# Design review: a helical minibinder for a DUF4160 protein

The target is a bacterial DUF4160 domain-containing protein: MPKYFSFKVCGYYLYFTSKCIIEAMHVHASDSKLTEEGSAKFFVKGNGDSVLQEKGCLNDREINKIQAFIKDNYQSMYDKWQEYSKEGFYIGK

The starting design is a 63-residue minibinder: DEEELDALFELLSDVFFAKAMIRRYMEENGDEGARKRGKRVYNALEEMANRLIRIIEREAEEQ

The two are predicted to dock like this:
Amino acid sequence: MPKYFSFKVCGYYLYFTSKCIIEAMHVHASDSKLTEEGSAKFFVKGNGDSVLQEKGCLNDREINKIQAFIKDNYQSMYDKWQEYSKEGFYIGK
Amino acid sequence: DEEELDALFELLSDVFFAKAMIRRYMEENGDEGARKRGKRVYNALEEMANRLIRIIEREAEEQ
Repeated sequence: MPKYFSFKVCGYYLYFTSKCIIEAMHVHASDSKLTEEGSAKFFVKGNGDSVLQEKGCLNDREINKIQAFIKDNYQSMYDKWQEYSKEGFYIGK
Repeated sequence: DEEELDALFELLSDVFFAKAMIRRYMEENGDEGARKRGKRVYNALEEMANRLIRIIEREAEEQ
């Protein structure tokens, strides 16, 4: 599972799975094992806003902080995503 | 060493949060002087984040 960064954000690694590279750009947040169980999932829009698809075990405060991080860093995350996927940013609502 | 990495991750997260707050301040403030001062703080926080990332990557490599 490729990580967007070598570091944790609010105690969570941000990563994506190879199973999901046929979807629009997304981010999973998981604490230490990079497992899908209990992880949060976000789709990332072209303006850096993100849509929470699954909350997992994260609370609202953690979700909000991660979304603020994505808003500030989405361009470098998109470059990483494009190394694995031909899909672009999330276009939905 | 894992405890050191976790402490560095917490510091980095604090820096990222501060960067997001300054960005919001600049976006919401119409005063050009305030935006210039905010940009200086933002750039300093970005440099701190970059230095922390280099330290984290070095520490992770040594483990």

The site on the target combines a loop (S6, F7, K8, V9 and C10), the strand residue Y13 and a helical surface (N64, K65, A68, F69, K71 and D72). All structures and outcomes here are computed, and none has been checked by experiment.

## Variant 1

The binder takes K to A at position 19 in its first helix, plus Y to R at position 42 and E to A at position 47 in its second. The starting design has no reliable placement on the target, so the old residues have no assignable contacts.

With these substitutions in place, the binder is predicted to underperform the start. Its placement stays uncertain, and contacts cannot explain the loss.

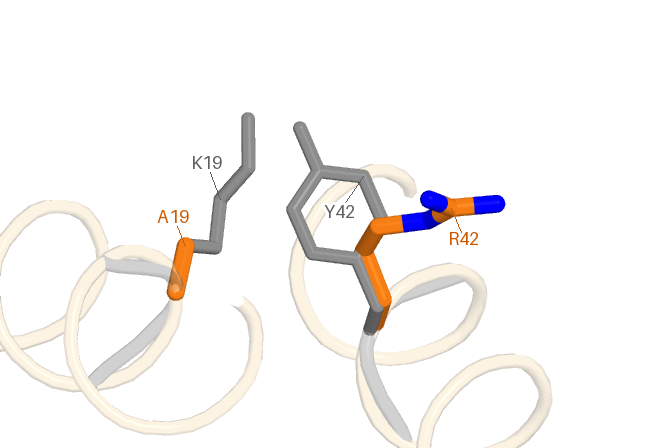
Y to R at position 42 and K to A at position 19 are overlaid, old side chains gray and new ones orange, with no target residue (blue elsewhere) near enough to draw. These views use one predicted model apiece and draw its polar contacts as dashes; the text goes by what most predictions agree on, which may be fewer bonds.

## Variant 2

The first helix takes L to M at position 12, F to L at position 16 and F to R at position 17, all hydrophobic residues with undefined partners.

This variant is expected to bind worse than the start. It gives up two aromatic rings, but without a dependable pose the cause remains open.

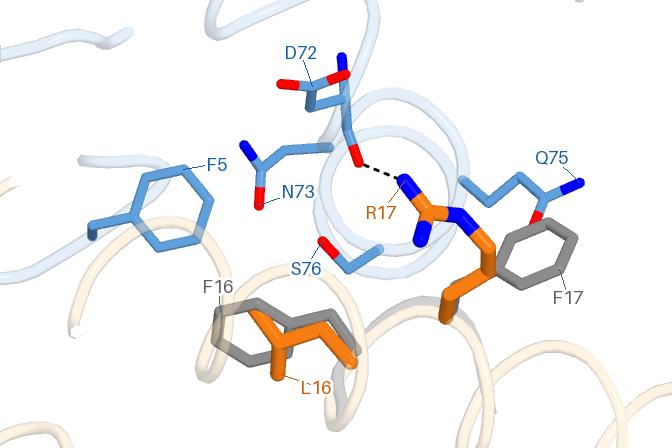
F to L at position 16 and F to R at position 17 are overlaid near target F5, D72, N73, Q75 and S76.

## Variant 3

K to M at position 19 replaces a charged first-helix residue, whose contacts are unknown, with a nonpolar one of similar length.

In the prediction, this substitution hurts binding relative to the start. No trustworthy complex emerges to show why.

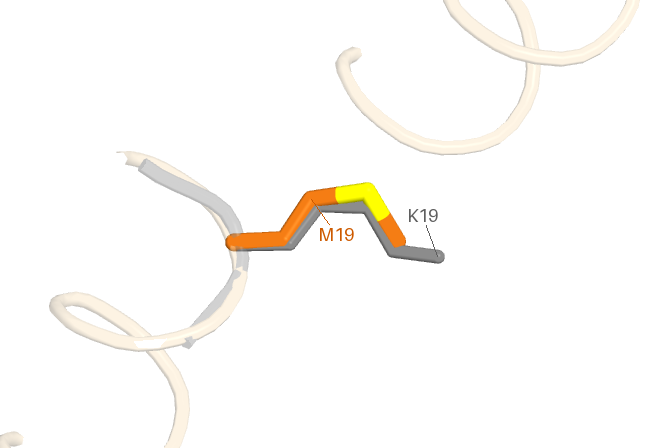
K to M at position 19 is overlaid, with no target residue within drawing range.

## Variant 4

The first helix takes F to D at position 9, F to L at position 17, A to I at position 20 and R to K at position 23. None has an established partner in the starting design.

The variant is predicted to bind worse than the start. It also lacks a settled pose, and no single substitution can be blamed.

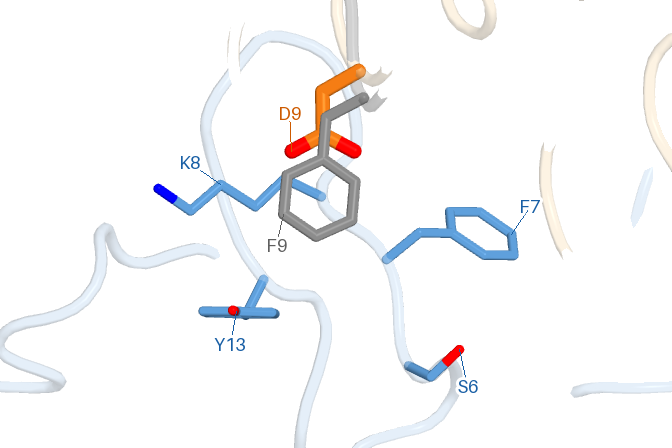
F to D at position 9 is shown with target S6, F7, K8 and Y13.

## Variant 5

F to N at position 17 exchanges a first-helix ring, with no defined contacts, for a small polar amide.

With asparagine in place, the modelled binder falls behind the start. A large hydrophobic side chain may be useful here, although neither design docks clearly enough to confirm it.

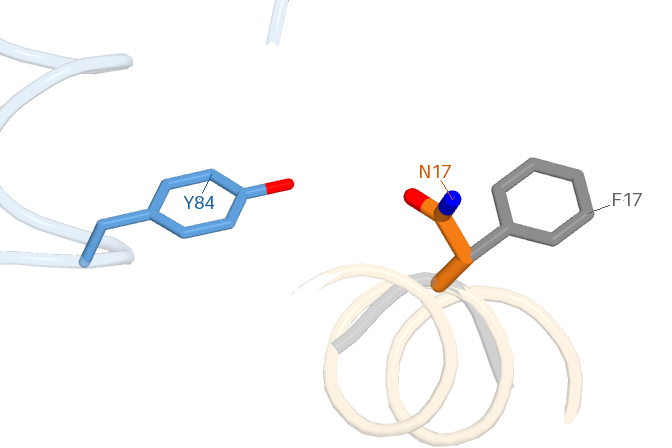
F to N at position 17 is overlaid near target Y84.

## Variant 6

L to R at position 12 puts a long, charged side chain in the first helix, replacing a leucine whose partners are unresolved.

This variant is expected to bind worse than the start. Its position on the target is again too uncertain to supply a reason.

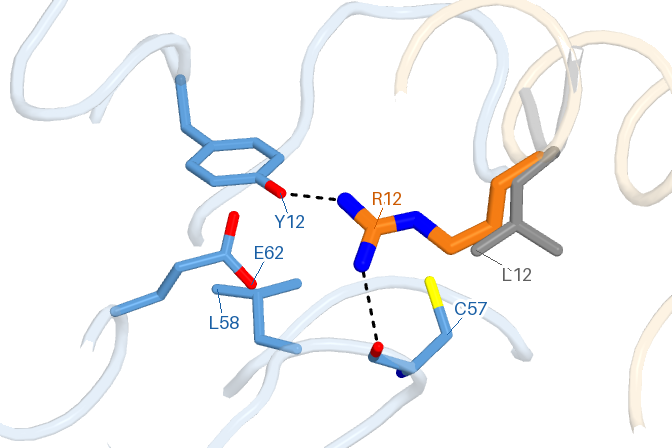
L to R at position 12 is overlaid near target Y12, C57, L58 and E62.

## Variant 7

The first helix takes F to W at position 17 and A to S at position 20, and the second takes A to Q at position 60 and E to R at position 61. The old residues have no reliable contacts.

Together these substitutions help predicted binding, and the variant replaces the start as the best design so far.

The binder now adopts a defined pose. Its W17 rests against target K65 and A68, and its Q60 hydrogen-bonds to the backbone of target S6. Binder S20 only grazes target A68 and D72, while binder R61 makes no lasting contact. The broad indole and the new hydrogen bond plausibly secure different parts of the site, but their contributions cannot be separated.

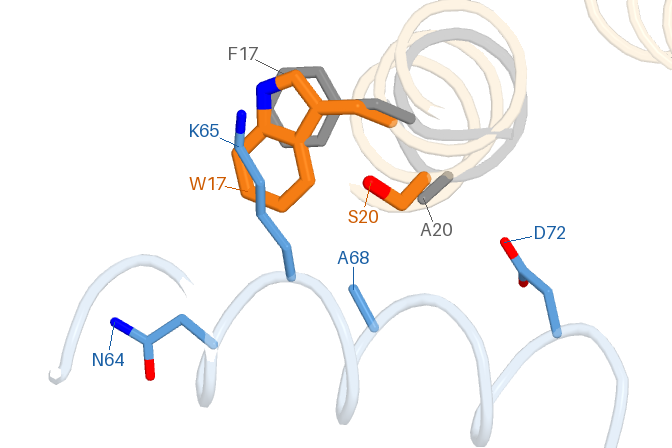
F to W at position 17 and A to S at position 20 are shown with target N64, K65, A68 and D72.

## Variant 8

S to T at position 13 adds a methyl group to a first-helix residue that hydrogen-bonds to the backbone of target C10.

The variant is predicted to bind better than variant 7 and is carried forward. Binder T13 keeps the hydrogen bond and also packs against C10. The methyl group likely adds close contact while leaving the hydroxyl available to the loop.

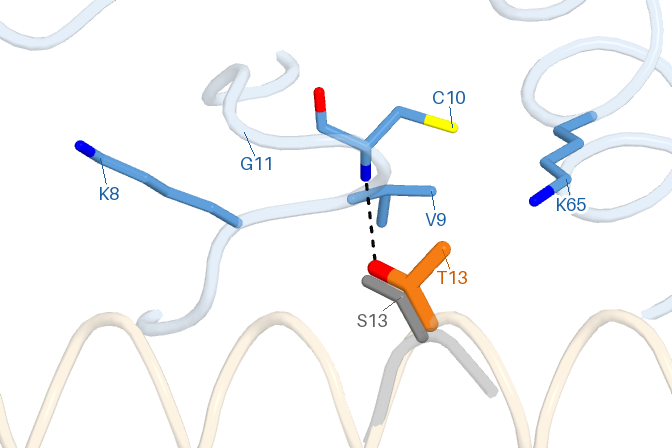
S to T at position 13 is shown with target K8, V9, C10, G11 and K65.

## Variant 9

The substitutions are T to S at position 13, W to F at position 17, E to S at position 46 and Q to M at position 60. Binder T13 engages target C10, W17 lies against target K65 and A68, and Q60 bonds to the backbone of target S6. Binder E46, in the second helix, has no steady partner.

With these in place, the binder is predicted to fall far below variant 8. Its S13 keeps the hydrogen bond but loses the packing, F17 reaches only K65, and M60 touches S6 without bonding to it. Binder S46 stays out of contact. Several small losses may add up to the large one.

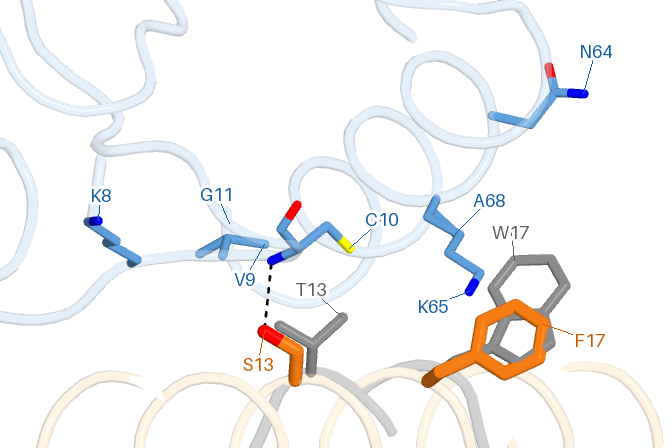
T to S at position 13 and W to F at position 17 are shown with target residues including C10, K65 and A68.

## Variant 10

F to L at position 16 alters a first-helix residue that sits against target F7 and F69.

This variant is expected to bind far worse than variant 8, and the defined pose disappears. Leucine is still hydrophobic, so hydrophobicity alone seems insufficient. The flat phenyl ring probably supplies the reach and shape to bridge two target aromatics, one from the loop and one from the helical surface.

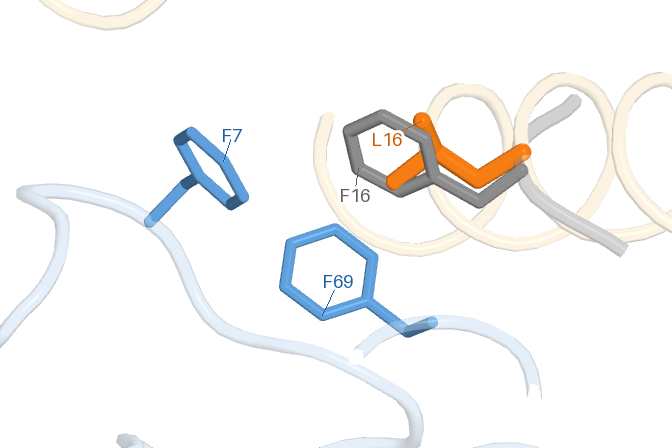
F to L at position 16 is shown with target F7 and F69.

## Variant 11

The binder takes D to W at position 14, F to N at position 16 and E to Y at position 57. Its D14 has no steady contact, F16 meets target F7 and F69, and E57, in the second helix, hydrogen-bonds to target S6.

In the prediction, the combination severely hurts binding relative to variant 8 and leaves no reliable pose. Losing the F16 ring could be enough, as variant 10 suggests, though the other substitutions may contribute.

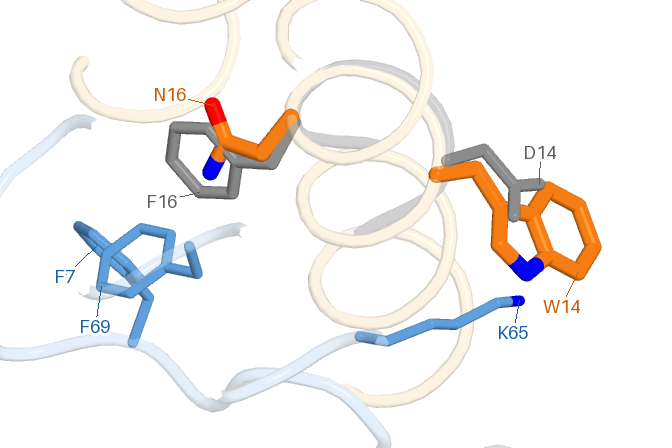
F to N at position 16 and D to W at position 14 are laid onto the earlier pose beside target F7, K65 and F69.

## Variant 12

This variant combines F to W at position 16, W to D at position 17, I to S at position 53 and Q to V at position 60. The two binder aromatics cover target F7, F69, K65 and A68. From the second helix, I53 leans on target F7 and Q60 bonds to target S6.

The variant is predicted to bind far worse than variant 8 and cannot be placed with confidence. Because several interface residues change together, it does not show whether position 16 alone could accept tryptophan.

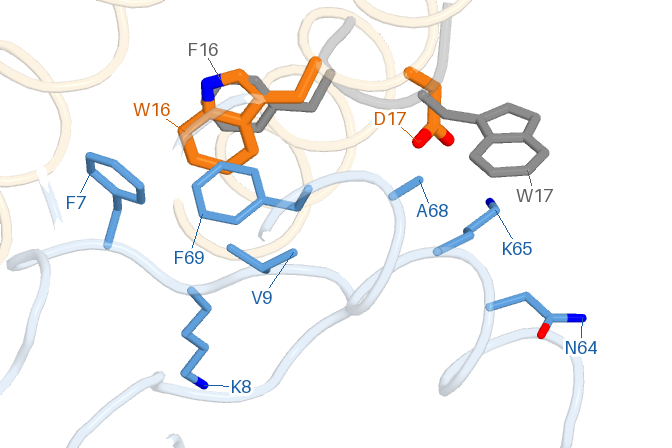
F to W at position 16 and W to D at position 17 are shown with target residues including F7, K65, A68 and F69.

## Variant 13

The substitutions are T to E at position 13, K to H at position 19 and I to W at position 53. Binder T13 bonds to and packs against target C10, K19 brushes target D72, and I53 contacts target F7.

With these in place, the modelled binder greatly underperforms variant 8, and its placement becomes uncertain. Glutamate may fit poorly where a short hydroxyl meets the backbone, and tryptophan may crowd F7, but neither is tested alone.

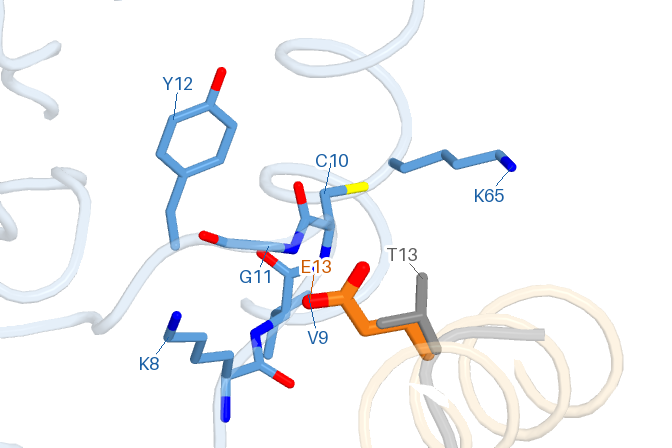
T to E at position 13 is laid onto the earlier pose beside target K8 through Y12 and K65.

## Variant 14

The binder takes T to S at position 13, W to F at position 17, S to A at position 20 and Q to A at position 60. On the target, these positions contact C10, K65, A68 and S6, and lightly touch D72.

This variant is expected to bind far worse than variant 8, and it has no dependable pose. It differs from the start only by binder R61, so that arginine seems unable to establish the interface by itself.

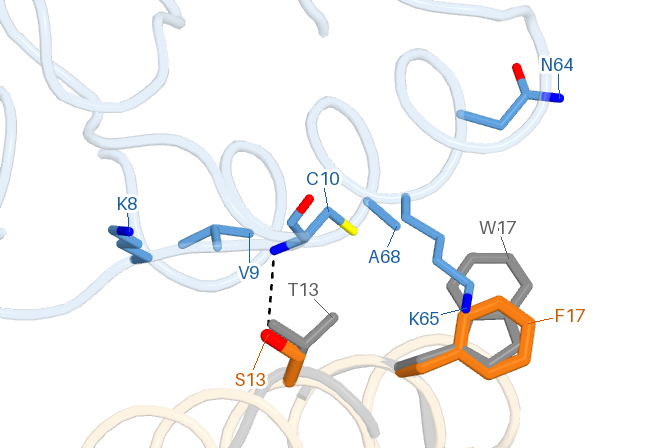
T to S at position 13 and W to F at position 17 are shown with target K8, V9, C10, N64, K65 and A68.

## Variant 15

Q to H at position 60 changes the residue near the end of the second helix that hydrogen-bonds to the backbone of target S6.

Histidine hurts computed binding relative to variant 8. Binder H60 still bonds to that backbone, so the contacts do not explain the decline. Glutamine's flexible amide may make the bond with better geometry than a rigid ring.

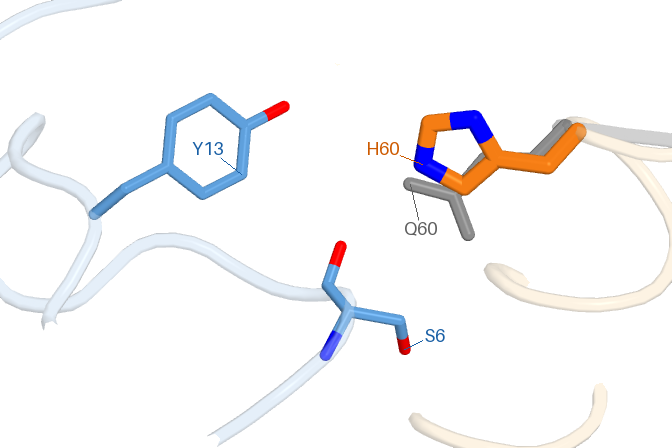
Q to H at position 60 is shown with target S6 and Y13.

## Variant 16

The substitutions are F to Q at position 9, E to D at position 10, W to F at position 17 and N to E at position 50. Binder F9 lies against target F7 and K8, and W17 against target K65 and A68. Binder E10 and N50 have no lasting contacts.

The variant is predicted to bind about as well as variant 8, which remains the best design so far.

Binder Q9 gives up F7 but packs against K8 and hydrogen-bonds to its backbone, while binder E57 gains packing against target S6. Here F17 retains both of tryptophan's partners, and D10 and E50 remain uninvolved. The substitutions may each be neutral, or a gain at position 9 may offset a cost at position 17.

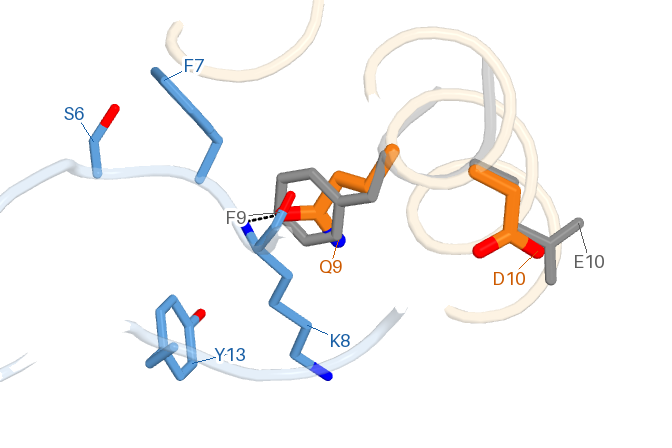
F to Q at position 9 and E to D at position 10 are shown with target S6, F7, K8 and Y13.

## Variant 17

The first helix takes D to W at position 6, F to S at position 16, W to D at position 17 and S to Y at position 20. Binder D6 skims target K8, and S20 skims target A68 and D72. Binder F16 and W17 cover target F7, F69, K65 and A68.

With these in place, the binder is predicted to trail variant 8 by a wide margin, and no clear pose remains. New aromatics at the edges apparently cannot compensate for removing the central pair.

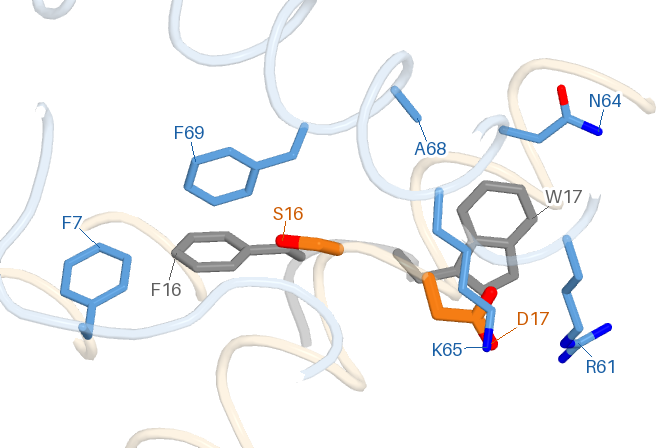
F to S at position 16 and W to D at position 17 are shown with target residues including F7, K65, A68 and F69.

## Variant 18

F to N at position 9 puts a small amide in place of the first-helix ring that contacts target F7 and K8.

This variant is expected to bind better than variant 8 and becomes the best design so far.

Binder N9 packs against K8 and hydrogen-bonds to its backbone. Elsewhere, binder F16 gains contact with target V9, and binder E57 gains packing against target S6. A short amide may satisfy the loop backbone while letting both helices settle closer. Glutamine bonds similarly in variant 16 without a net gain, but there it comes with other substitutions.

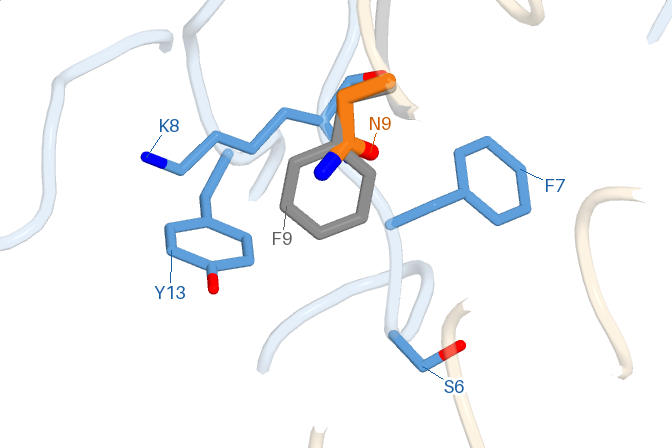
F to N at position 9 is shown with target S6, F7, K8 and Y13.

## Variant 19

The binder takes I to V at position 22 in the first helix, N to T at position 29 in the connecting loop and Y to R at position 42 in the second helix. Only Y42 reaches the target, just touching D72.

Together the substitutions help predicted binding relative to variant 18 and are kept. None of the new residues contacts the target steadily, so the contacts leave the gain unexplained. An effect on the binder's fold or charge is possible, but R42 also appears in the poorer variant 1 and cannot be credited alone.

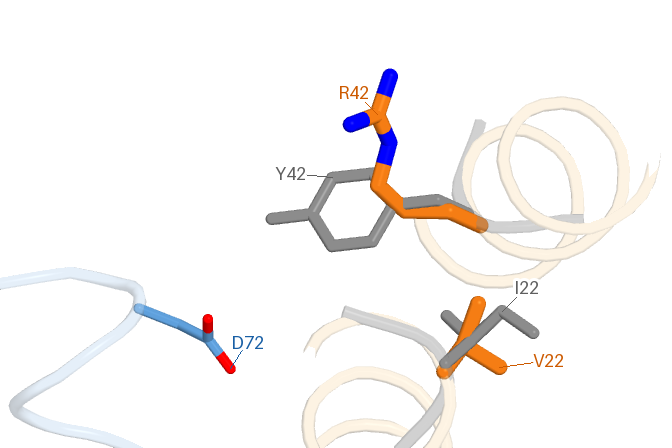
Y to R at position 42 and I to V at position 22 are shown with target D72.

## The resulting design

Variant 19 is the best overall and is predicted to bind far better than the start. It carries the substitutions from variants 7, 8, 18 and 19.

Its sequence is: DEEELDALNELLTDVFWAKSMVRRYMEETGDEGARKRGKRVRNALEEMANRLIRIIEREQREQ

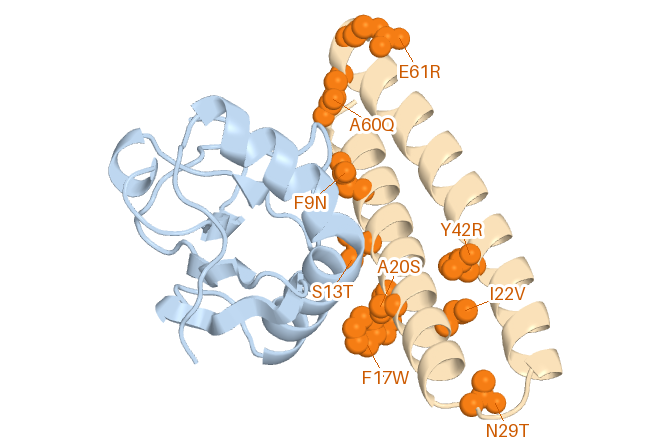
The final complex shows the target in pale blue and the binder in pale orange, with side chains that differ from the start as orange spheres.

## What this target wants

The predictions favor an aromatic center on the binder's first helix. Phenylalanine at position 16 bridges target F7, V9 and F69, while binder L12 and I53 add hydrophobic packing around F7. Position 17 suits a broad ring against target K65 and A68. Tryptophan is retained there, although phenylalanine is tolerated in one combination.

Along the target loop, the models favor neutral polar side chains that bond to the backbone: asparagine at position 9 for K8, threonine at position 13 for C10 and glutamine at position 60 for S6. Charged residues flank the center. Binder E57 hydrogen-bonds to target S6, and binder R23 lies against target K71 and D72, forming a salt bridge with D72. Neither is tested alone.

The predictions argue against losing the ring at position 16, even to leucine, and against serine at position 13 or histidine at position 60. Combinations that put acidic residues at positions 13 or 17, or that replace I53, also fare very poorly, though the individual causes are less certain.